# Design review: a minibinder against a DUF1659 domain-containing protein

The surface covered by the binder took in several strands of the target, a loop leading out of one of them, and one side of the C-terminal helix. The target was a DUF1659 domain-containing protein from Oscillospiraceae, possibly a single domain of it, and the binder was a helical minibinder of 74 residues.

Target sequence: MDIEYLLKKSCISLEGQAFTTYGIAAVELRSRKTQFEITDVSLDKAFVSNLVKILNSSKIEICHFSEVVTDELNK

Starting binder sequence: SPELDLTPEQAIRIAAAYIDYVRREGGRIIGTGAGRDLREVMARMLEREPSPELRRAYDRLAALLEELKRRMRQ

The predicted pose of the binder on its target:
């Protein structure tokens, strides 16, 4: 399965306060179908963009996607 | 994370709303970005002016965030 990881911007509204946040979608290239998505990884766009680059450059298998994200968040 | 201009009362309500939001998303994997920012803001508030109510809200949020980290590693 050929996966591309994409940055996904979203907004969370809580008690009238808006949070722009960034997640990551794992998309299967041939079907263009999102196989898995982690929303709200970080409010720091640069951090999530770099994580997307790592996921793609290391060709991380989708079964490890969540673990890699968690490991980077805990550094 | 940017400084949020919140009162302690607002932070308590937003923390409760965040916990409810996470429960509503229960079948999806979500990160902890917004929750981590809120936890940091509340930690700074507690350093400036400790409060049992604020401490309880902070503790509930922190416990949820640790649980979500564990779920993401499964």
């Amino acid at each position: 399965m050929d996966i591309e990881y994409l940055l996904k911007k979203s907004c969370i509204s809580l008690e009238g306060q808006a949070f722009t946040t960034y997640g990551i979608a794992a998309v299967e290239l041939r079907s263009r179908k999102t196989q898995f998505e982690i929303t709200d990884v970080s409010l720091d766009k640069a951090f999530v963009s770099n994580l997307v680059k790592i996921l793609n450059s290391s060709k991380i298998e989708i079964c490890h996607f969540s673990e890699v994200v968690t490991d980077e968040l805990n550094k | 994370s940017p400084e949020l201009d919140l009162t302690p009362e607002q932070a308590i309500r937003i923390a409760a709303a965040y916990i409810d939001y996470v429960r509503r998303e229960g079948g999806r994997i979500i990160g902890t970005g917004a929750g981590r920012d809120l936890r940091e803001v509340m930690a700074r508030m507690l350093e400036r002016e400790p409060s049992p109510e604020l401490r309880r809200a902070y503790d509930r949020l922190a416990a949820l965030l640790e649980e979500l980290k564990r779920r993401m590693r499964q």

At the start, binder helix 1 lay across target I12, L14, E15, Q17 and F19. The following loop and the beginning of helix 2 ran along the target from F36 to L43, while helix 3 reached target I38, V69, T70 and D71.

All structures and outcomes described here were computed, and none was measured. Each mutant was made from the running best and compared with it, and every change refers to a binder position.

## Helix 1 and the entrance to helix 2

Y18H, in helix 1, was predicted to diminish binding. Histidine rested against target L14 as tyrosine had, so the contacts did not explain the loss. A smaller, more polar ring may have been a poorer cover for that leucine.

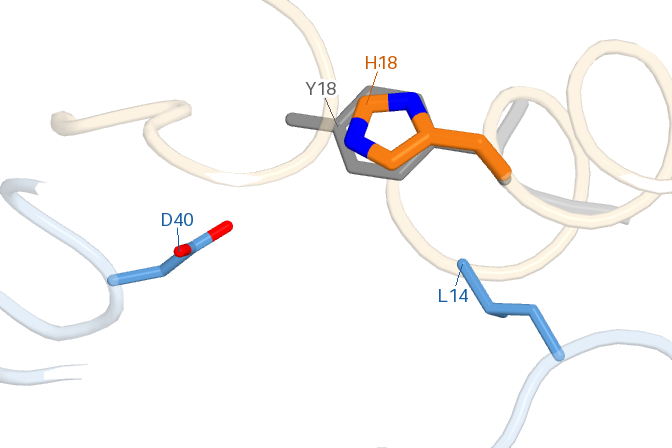
Y18H is shown near target L14 and D40, with the old side chain in gray, the new one in orange and target residues in blue. Each close-up shows one of several predicted models, with close polar atoms joined by dashes; the description keeps to bonds found in a majority of the models.

With G33K, at the start of helix 2, predicted binding was far weaker. The glycine backbone had been hydrogen-bonded to target D40, and the lysine mutant could not be placed on the target with confidence. Such a close backbone approach probably left no room for a long side chain.

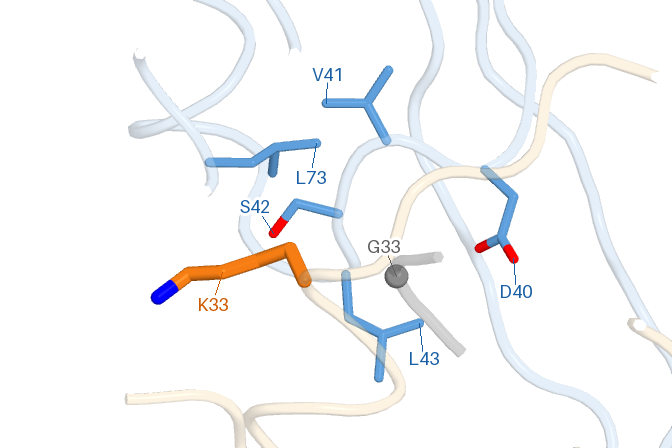
G33K is shown with target D40, V41, S42, L43 and L73.

T32S, in the loop just before helix 2, improved the modelled interface and was carried forward. Position 32 kept its main-chain hydrogen bond with target D40, and new hydrogen bonds joined binder Y18 to target D40 and the binder I29 backbone to target T39. Removing threonine's methyl branch may have let the loop settle more comfortably.

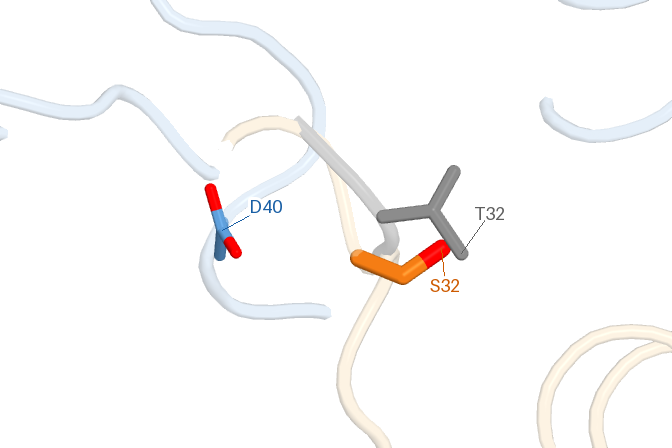
T32S is shown beside target D40.

The modelled interface deteriorated with Y21I, in helix 1. Tyrosine had leaned on target I12 in the running best, whereas isoleucine met target L14. Binder A17 also lost its contact with target L14, and the binder I29 backbone its hydrogen bonds to target T39, suggesting that the aromatic ring helped seat both helix and loop.

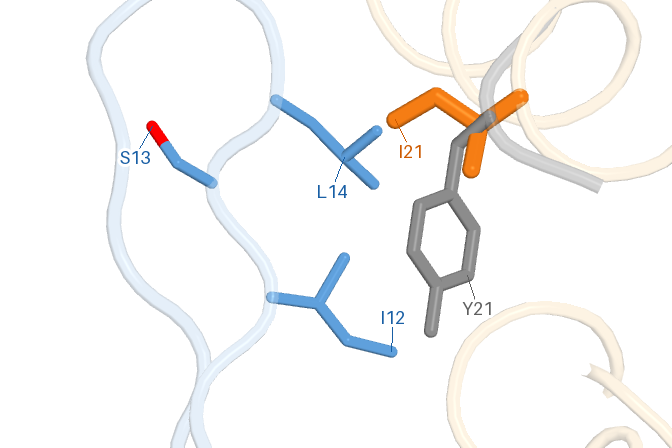
Y21I is shown with target I12, S13 and L14.

A34L, early in helix 2, was predicted to boost binding greatly, and T32S/A34L became the running best. Alanine had offered only a backbone hydrogen bond to target D40. Leucine kept it and also nestled against target I12, F19 and L43. Covering this hydrophobic cluster most likely outweighed the loss of a hydrogen bond between the binder I29 backbone and target T39.

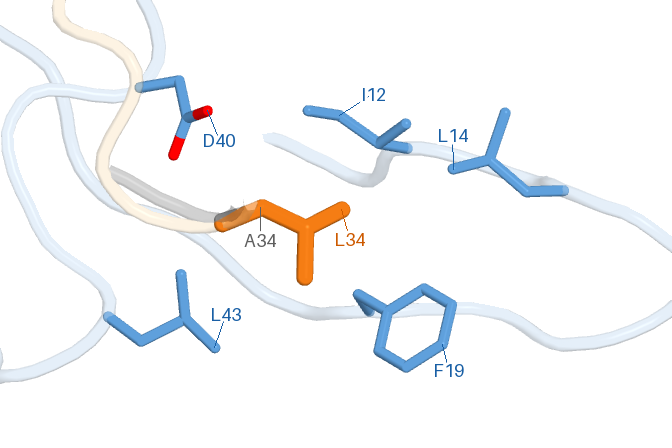
A34L is shown among target I12, L14, F19, D40 and L43.

## The loop along target F36 to D40, and the contact at target E15

I29E, in the loop, left predicted binding about the same and was not kept. Like isoleucine, glutamate lay against target F36 and I38 and paired with the backbone of target T39. Its main chain gained a further hydrogen bond to that threonine, while binder M72 parted from target T70. Glutamate's methylene groups may have supplied enough nonpolar contact.

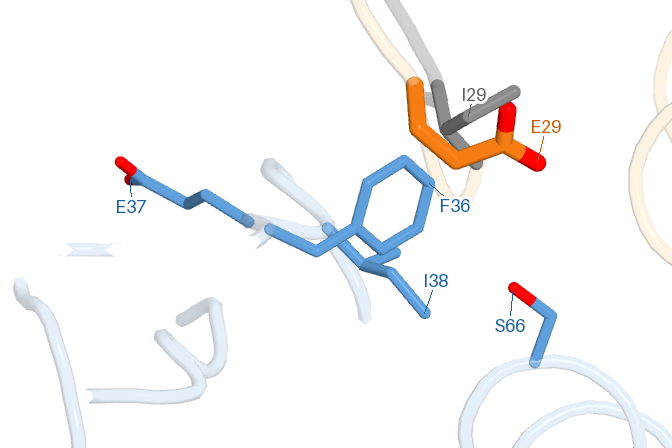
I29E is shown with target F36, E37, I38 and S66.

I29V made little difference to the modelled interface, so the running best stood. The shorter valine still touched target I38 but gave up target F36 and the backbone pairing with target T39. In helix 3, binder M72 lost target T70, and binder R73 lost its salt bridge to target D71. These contacts appeared dispensable in this setting.

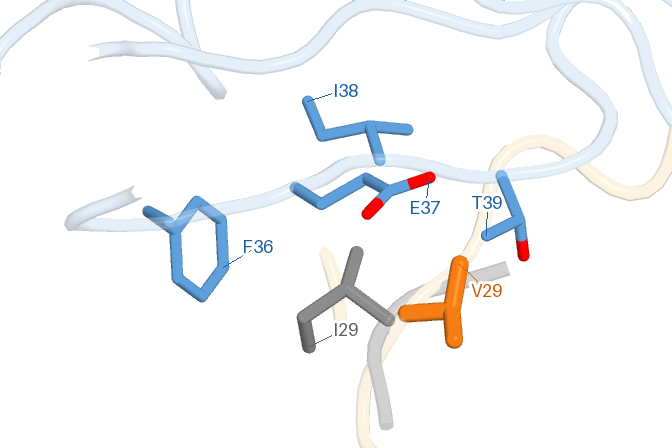
I29V is shown alongside target F36, E37, I38 and T39.

Predicted binding held roughly steady with S32D, and serine was retained. Aspartate preserved the main-chain bond to target D40, with no evident net cost for placing one acid near another. Binder P2 picked up a contact with target D44, while binder M72 lost those with target I38 and T70.

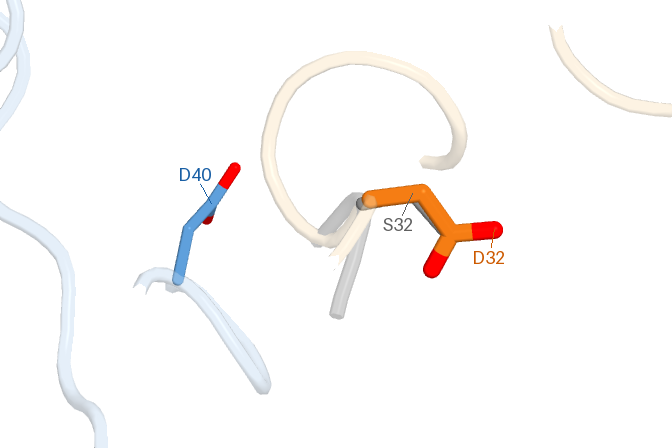
S32D is shown next to target D40.

R13H, in helix 1, had no clear effect on predicted binding and was set aside. Histidine stayed against target E15 but lacked arginine's salt bridge, which suggested that the charge pair contributed little. Binder P2 again gained target D44, and binder M72 lost target T70.

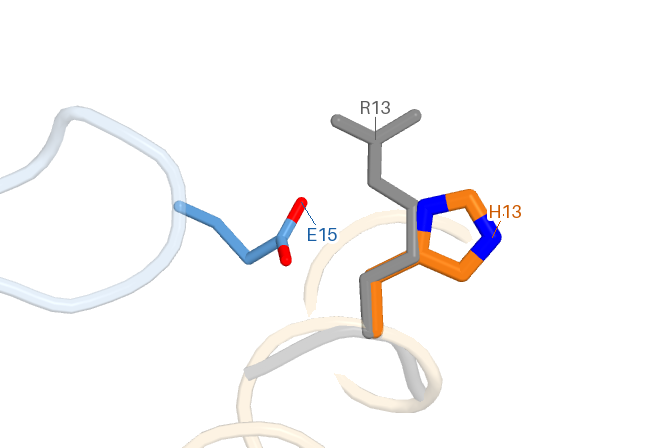
R13H is shown with target E15.

Predicted binding was stronger with the loop change I30H, making I30H/T32S/A34L the running best. Isoleucine had only grazed target T39 and D40. Histidine settled against target T39, and binder R28 came into contact with the same residue. A flat, polar ring may have suited this partly polar stretch better than a branched hydrocarbon.

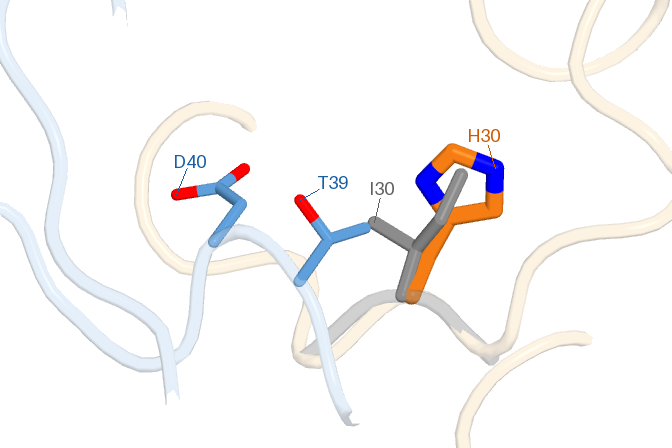
I30H is shown near target T39 and D40.

The modelled interface fared about the same with I29Q, which was not adopted. Glutamine retained the contact with target F36 and the backbone pairing with target T39. It also reached target I38, which isoleucine no longer did in the running best, without apparent benefit.

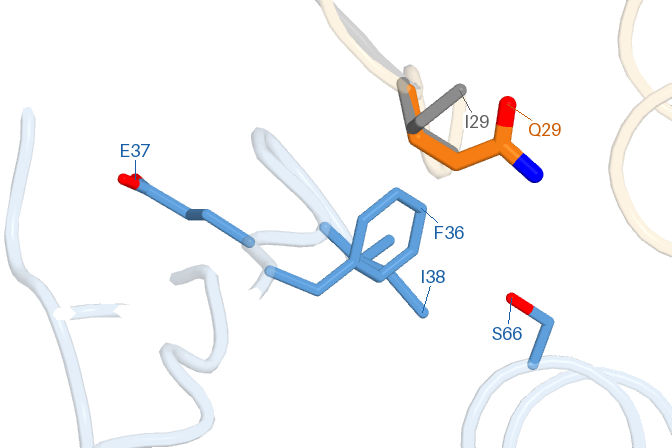
I29Q is shown with target F36, E37, I38 and S66.

R28Y, also in the loop, was predicted neither to boost nor to diminish binding appreciably, and arginine stayed. Both side chains rested on target T39, so that contact did not seem to depend on a positive charge.

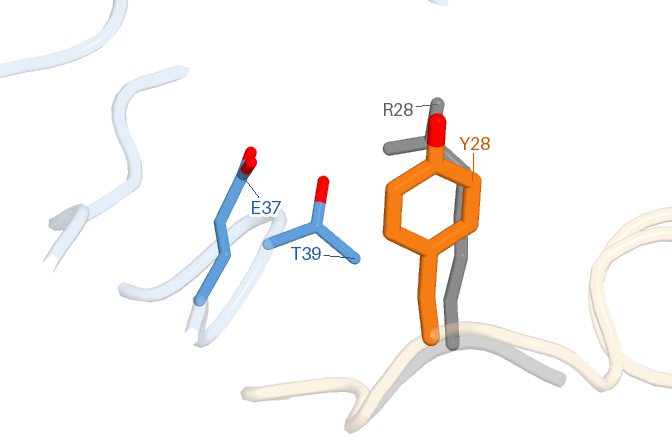
R28Y is shown beside target E37 and T39.

## Helix 2 and the loop leading into it

D37I, in helix 2, left predicted binding essentially unchanged and was not carried forward. Aspartate had only brushed target L43, and isoleucine made fuller contact. Binder L34 already lay against that leucine, perhaps leaving little to gain from another hydrophobic neighbor.

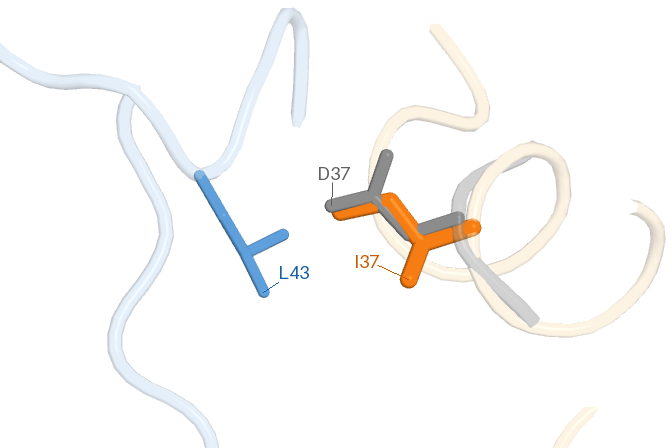
D37I is shown with target L43.

With R36Y, also in helix 2, the modelled interface deteriorated. Arginine had hydrogen-bonded to the backbone of target V41 and lain against target L73, whereas tyrosine found no lasting hold on the target. Binder R28 and H30 also lost their packing against target T39. The rigid ring probably could not reproduce arginine's flexible reach to the backbone.

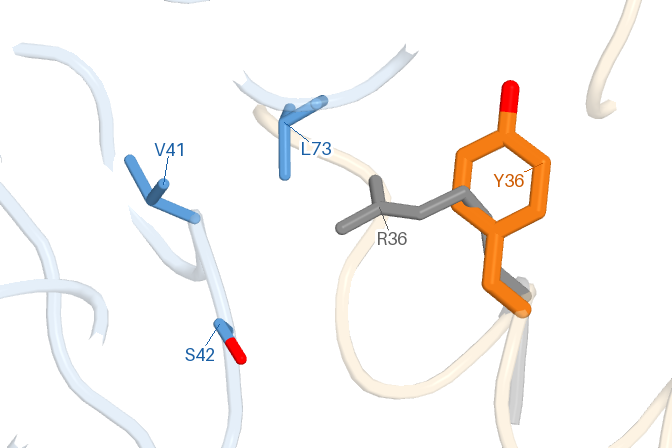
R36Y is shown with target V41, S42 and L73.

Predicted binding was weaker with S32Y. The main-chain bond to target D40 survived, and new hydrogen bonds linked binder H30 to target T39 and binder G31 to target D40. However, binder R28 and H30 no longer packed against target T39. Since serine and aspartate fared alike, and threonine and tyrosine both trailed serine, this position seemed to disfavor bulk or branching next to the backbone.

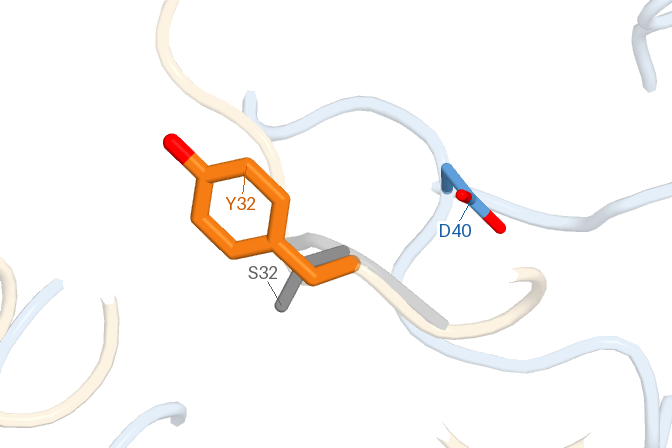
S32Y is shown beside target D40.

I29N produced no appreciable shift in predicted binding and was not kept. Asparagine maintained the contact with target F36 and the pairing with target T39. It added a hydrogen bond to the backbone of target E37 and another from its own backbone to target T39, while binder H30 lost its packing there. The gains and the loss may have offset each other.

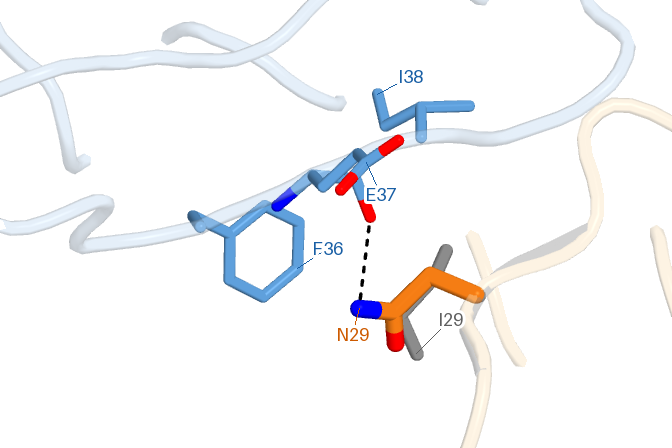
I29N is shown with target F36, E37 and I38.

## The interface as a whole

The overall best was I30H/T32S/A34L. Its interface was modelled with confidence, and its predicted binding was far stronger than that of the starting design.

Final binder sequence: SPELDLTPEQAIRIAAAYIDYVRREGGRIHGSGLGRDLREVMARMLEREPSPELRRAYDRLAALLEELKRRMRQ

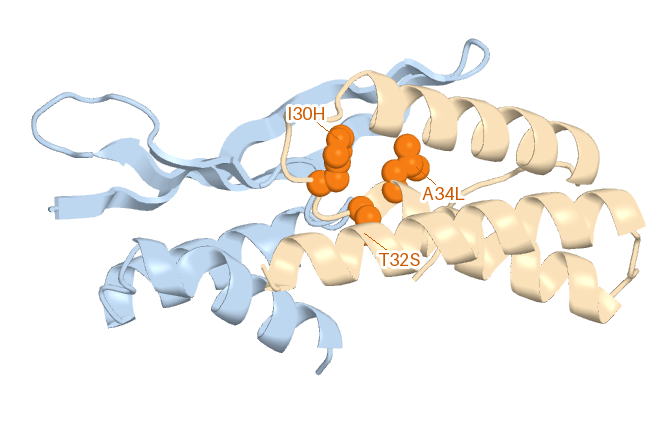
The whole final complex is shown with the target in pale blue, the binder in pale orange and the side chains that differ from the start as orange spheres.

The predictions favored a binder whose backbone followed target T39 and D40 closely, with hydrophobic packing alongside. The largest gain came from leucine at binder position 34, against target I12, F19 and L43. Nearby on the binder, they favored glycine at 33, a small residue without a beta branch at 32, histidine at 30 against target T39, and arginine at 36 reaching target V41 and L73. In helix 1, tyrosines at 18 and 21 covered the patch formed by target I12 and L14, and each outperformed the one replacement tried.

Binder positions 13, 28, 29 and 37 tolerated the changes tested, with 29 accepting nonpolar, polar and acidic side chains. The predictions argued most strongly against lysine at 33, and also against a bulky ring at 32, tyrosine at 36, histidine at 18 and isoleucine at 21.